Antibody Fv replacements against the addiction module toxin RelE

The binder, an antibody Fv, covered the N-terminal strand of RelE, an addiction module toxin from Gammaproteobacteria, together with the helices on either side of that strand. This surface was largely hydrophobic, with a cluster of charged side chains along one part. All structures and outcomes here were computed rather than measured, so experiments might show different effects on binding.

Target sequence: MKKMITIIEFAGFLSQVGNSISPDERDEFITYIANNPEVGDIIPGTGGVRKVRWGSKDKGKSGGVRVIYYFYNESAPIFLLTVYGKGEKENLSPEQKKQISALAQVLKAECKLNRSQHYD

Starting design: VH: QVQLVQSGSELKKPGASVRISCKASGYTFTNYVVNWVRQAPGQGLEWMGWINPGNGKPTYAQAFTGRFVFSLDTSVNTAYLQINSLEAGDTAVYYCARSRRYRYFLFDYWGQGTLVTVSS VL: QSALTQPPSASGSPGQSVTISCTGTSSYWGLILVVSWYQQHPGSAPKLIIYENVKRLSGVPDRFSGSKSGNTASLTVSGLQAEDEADYYCSSTTISNRLVFGGGTKLTVL

Binder residues carry the prefix H: for the heavy chain or L: for the light chain, and target residues carry none. Numbering is sequential along each chain and follows no antibody scheme. Each mutant was compared with the parent sequence, meaning the best design up to that point.

In the starting design, H:Y102 of CDR-H3 formed a backbone hydrogen bond with I7 and lay against I30, T31 and A34. H:R100 made a salt bridge with D27, H:R103 with E9 and D27, and L:E52 with R26. CDR-L1 covered F10, A11 and L14, while CDR-L3 reached from the strand to the C-terminal helix.

The first mutant, F to L at position H:105, ranked level with the parent sequence. Neither side chain at this CDR-H3 position held a lasting contact with the target, which fit the indifference to a smaller hydrophobic residue. Phenylalanine stayed.

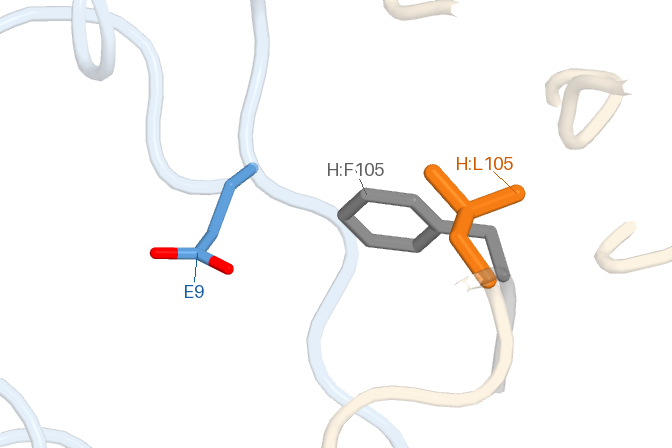
F to L at position H:105 near target E9, with the old side chain in gray, the new one in orange and target residues in blue. Dashes in these pictures mark polar contacts in a single prediction; a bond that most other predictions lack is treated as absent in the text.

Replacing Y with H at position H:32 gave a better predicted binder. This CDR-H1 residue had no stable target contact before or after, and elsewhere the hydrogen bond from L:S96 to E110 disappeared. The contacts did not explain the gain. The mutant became the parent sequence.

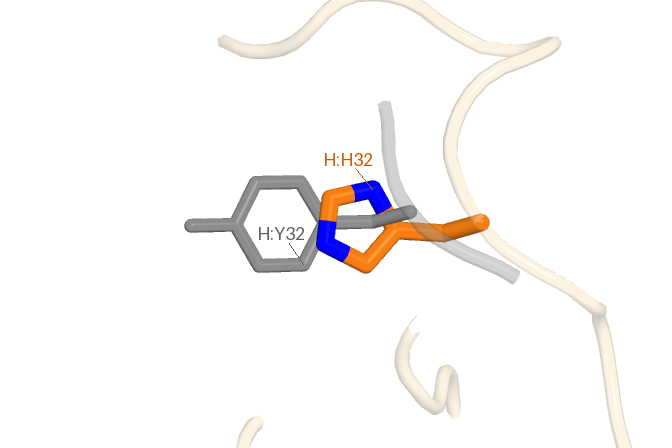
Y to H at position H:32, with no target residue near enough to be drawn.

With Y to N at position H:102, predicted binding was weaker. Tyrosine had paired its backbone with I7 and rested against the helix residues I30, T31 and A34, whereas asparagine only grazed I7 and I30. H:N52 also came off M4, H:Y104 came off T6 and H:R101 moved away from K2, although L:S96 regained its bond to E110. The short polar side chain probably could not cover the helix face or hold the loop against the strand. Tyrosine was retained.

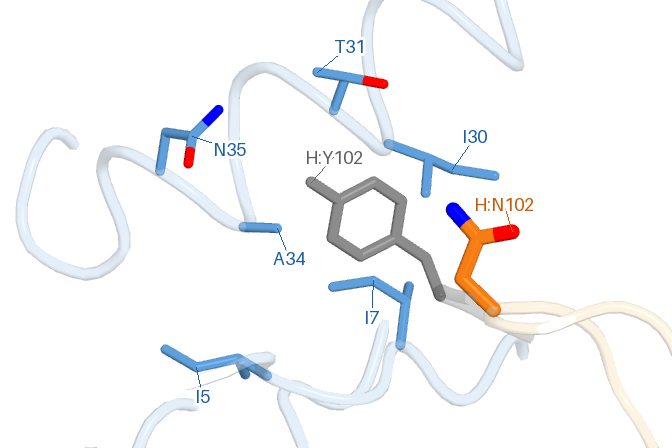
Y to N at position H:102, with target I5, I7, I30, T31, A34 and N35.

N to D at position H:31 scored about the same as the parent sequence and was not adopted. Neither the amide nor the acid engaged the target consistently from this CDR-H1 site. H:R101 moved away from the similarly charged K2 and H:Y102 lost its packing against T31, with no evident net effect.

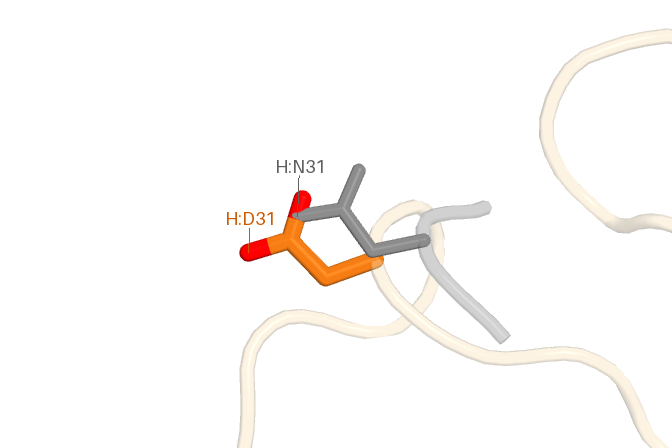
N to D at position H:31, with no target residue within drawing distance.

The mutant carrying Y to S at position H:102 ranked far lower and was discarded. Its placement on the target could not be predicted reliably, so no new contacts could be assigned. Together with the asparagine result, this suggested that a small polar residue could not stand in for the ring over I30, T31 and A34.

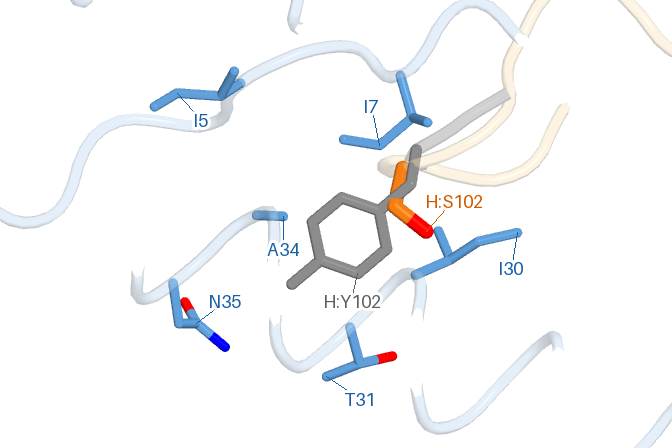
Y to S at position H:102, with target I5, I7, I30, T31, A34 and N35.

V to P at position L:34 scored above the parent sequence. Valine in this CDR-L1 position had pressed against F10, A11 and L14, while proline only brushed I8, E9 and L14, and the Fv shifted on the target. H:Y102 gained a backbone hydrogen bond to T6, H:Y104 bonded to the backbone of I5, and H:R103 settled against I30. In exchange, H:R101 left M4, H:R103 lost its salt bridge with D27, and L:N97 lost its bond to T6. The benefit seemed to come from a better seating of CDR-H3 along the strand, since proline itself made so little contact. This replacement was carried forward.

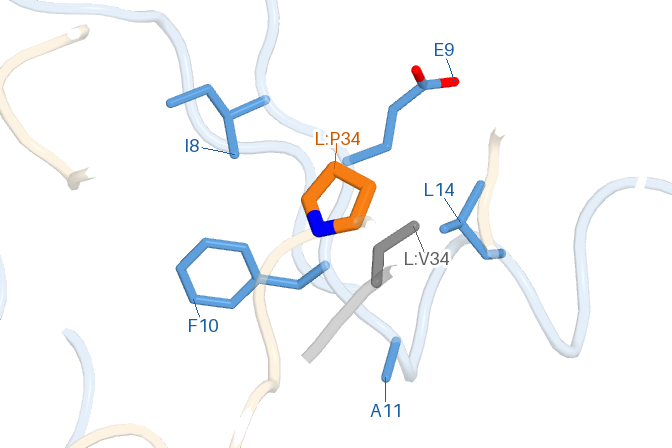
V to P at position L:34, with target I8, E9, F10, A11 and L14.

On this new parent sequence, N to D at position H:31 left predicted binding essentially unchanged. Asparagine now had a hydrogen bond to K2, which aspartate traded for a faint contact with M4. The negative charge formed no salt bridge with the lysine, and the lost bond apparently mattered little. Asparagine stayed.

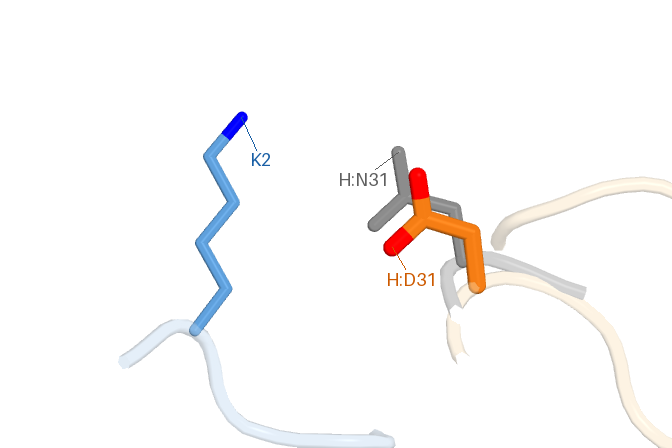
N to D at position H:31, with target K2.

P to I at position L:34 made a much poorer predicted binder. Isoleucine sat firmly against A11 and L14, where proline had only skimmed the surface, and the Fv moved again. H:R101 returned to M4 and H:R103 to D27, but H:Y102 lost its backbone bond to T6, and H:Y104 lost both its hydrogen bond and its packing at I5. Like valine, this branched side chain may have propped the Fv in a position that suited CDR-H3 less well. Proline was kept.

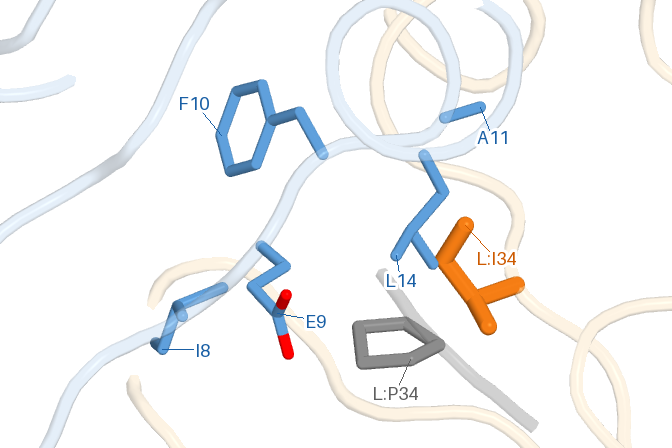
P to I at position L:34, with target I8, E9, F10, A11 and L14.

The replacement V to W at position H:33 ranked lower. Valine in CDR-H1 had rested against M4, whereas tryptophan reached T6 and the binding orientation changed. The H:R103 salt bridge with D27 returned, L:W29 met E110 and L:P34 met L14. However, H:Y102 lost its backbone bond to T6, and H:Y104 lost its packing against M4 and its bond to I5. The bulky indole probably crowded CDR-H3 away from the strand, and it was not carried forward.

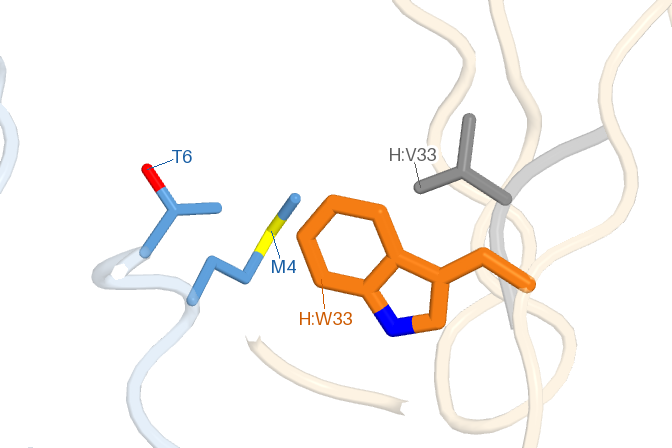
V to W at position H:33, with target M4 and T6.

For K to T at position H:57, the ranking hardly moved. The CDR-H2 lysine had only a glancing contact with Y119 near the target's C-terminus, and threonine had no persistent one. H:N55 picked up packing against M1 without apparent benefit. The parent sequence stood.

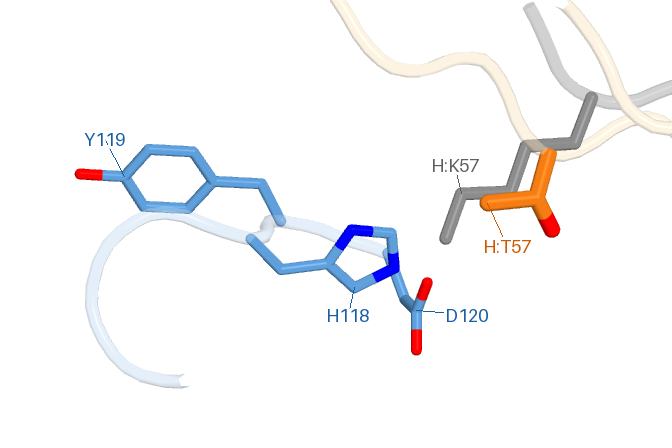
K to T at position H:57, with target H118, Y119 and D120.

T to V at position H:30 scored on a par with the parent sequence. The backbone of this CDR-H1 threonine had bonded to K2, while valine merely grazed M4. As at H:31, a bond to K2 appeared dispensable. Threonine remained.

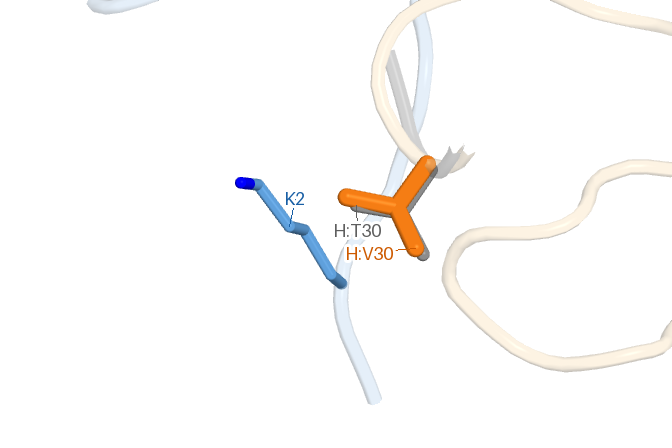
T to V at position H:30, with target K2.

After R to G at position L:98, predicted binding was weaker. Arginine in CDR-L3 had lightly touched D120, and glycine held no stable contact. Nearby, L:I95 lost its packing against L107, while L:W29 gained contact with E110. Glycine may have loosened the loop that presented L:I95 to the C-terminal helix. The mutant was dropped.

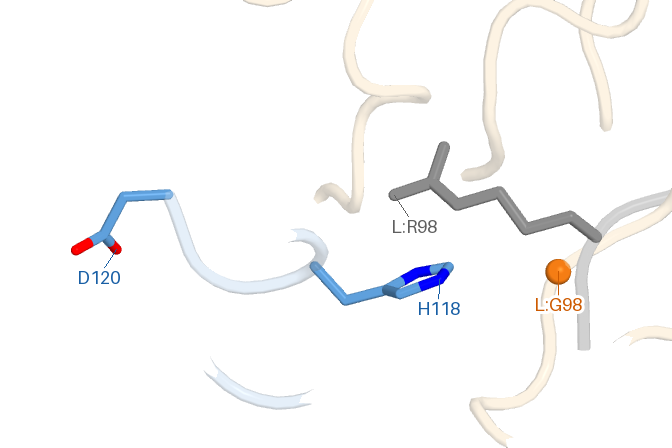
R to G at position L:98, with target H118 and D120.

R to L at position L:98 gave a comparable predicted binder to the parent sequence. Leucine also gave up the light contact with D120, so neither that contact nor the positive charge seemed necessary. This supported loop flexibility as the likelier problem with glycine. Arginine stayed.

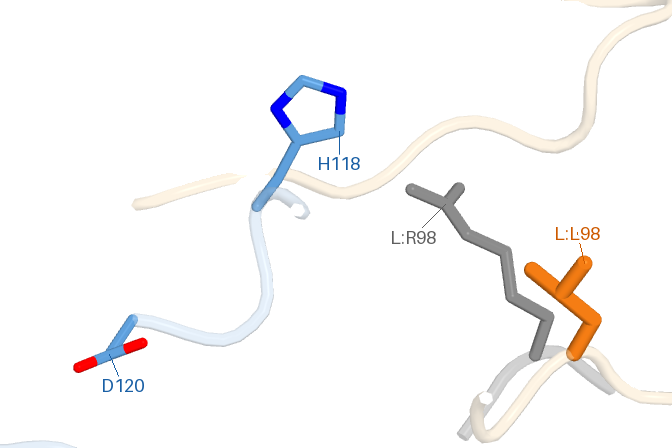
R to L at position L:98, with target H118 and D120.

The mutant with Y to D at position L:28 ranked about even. Tyrosine in CDR-L1 had lain against V106, and aspartate found no steady partner, which implied that this packing contributed little. The replacement was not adopted.

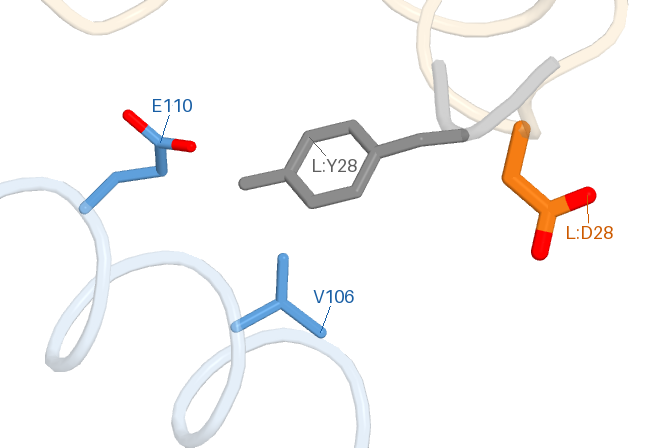
Y to D at position L:28, with target V106 and E110.

Y to F at position H:104 made predicted binding stronger. Phenylalanine preserved the packing against M4, I5 and T6 and the backbone hydrogen bond to T6, but without a hydroxyl it could not bond to the backbone of I5. H:P53 came into contact with M4, and L:Y28 left V106. The hydroxyl may have cost more to bury than its hydrogen bond repaid, leaving a plain ring better suited to this hydrophobic stretch. The replacement was kept.

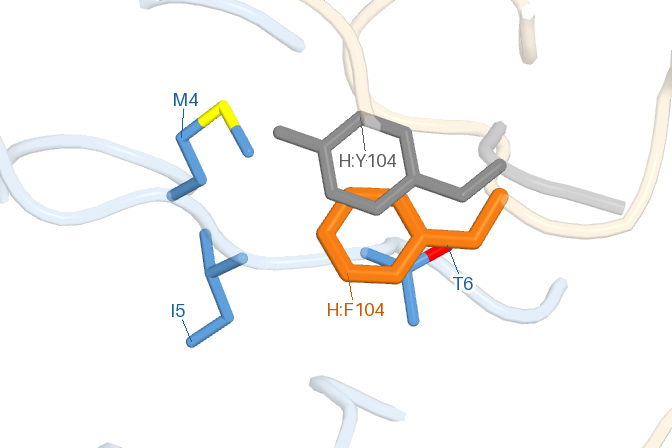
Y to F at position H:104, with target M4, I5 and T6.

The best design overall combined Y to H at position H:32, V to P at position L:34 and Y to F at position H:104. It ranked far higher than the starting design, and its interface was predicted with confidence.

Final design: VH: QVQLVQSGSELKKPGASVRISCKASGYTFTNHVVNWVRQAPGQGLEWMGWINPGNGKPTYAQAFTGRFVFSLDTSVNTAYLQINSLEAGDTAVYYCARSRRYRFFLFDYWGQGTLVTVSS VL: QSALTQPPSASGSPGQSVTISCTGTSSYWGLILPVSWYQQHPGSAPKLIIYENVKRLSGVPDRFSGSKSGNTASLTVSGLQAEDEADYYCSSTTISNRLVFGGGTKLTVL

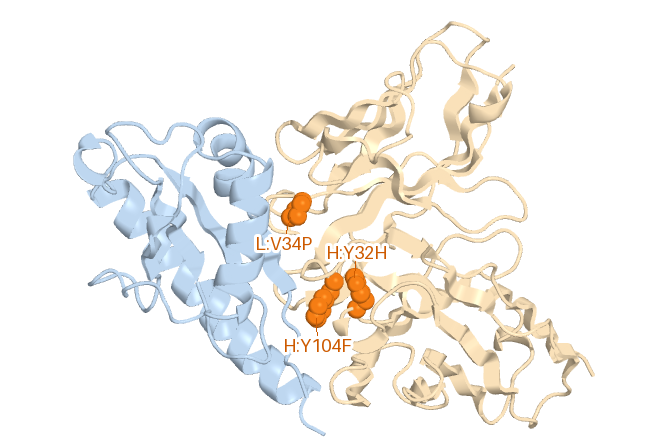
The whole final complex, with the target in pale blue, the binder in pale orange and the side chains that differ from the start as orange spheres.

Overall, the predictions favored a binder that laid CDR-H3 along the target's N-terminal strand, with backbone hydrogen bonds to T6 and I7. They preferred a large aromatic side chain at H:102 over I30, T31 and A34, and a nonpolar ring at H:104 over M4, I5 and T6. Proline at L:34 and a compact hydrophobic residue at H:33 appeared to allow that seating. Histidine was favored at H:32 for reasons the contacts did not reveal.

Around this core, the final model had hydrophobic L:W29, L:I32 and L:L33 on F10, L:I95 on F79 and L107, and salt bridges from H:R103 to E9 and from L:E52 to R26, although none of these positions was varied. Contacts with K2, Y119 and D120 at the target's ends seemed to count for little. The predictions argued against small polar residues at H:102, tryptophan at H:33, glycine at L:98, and valine or isoleucine at L:34, where closer local packing came at the expense of hydrogen bonds to the strand.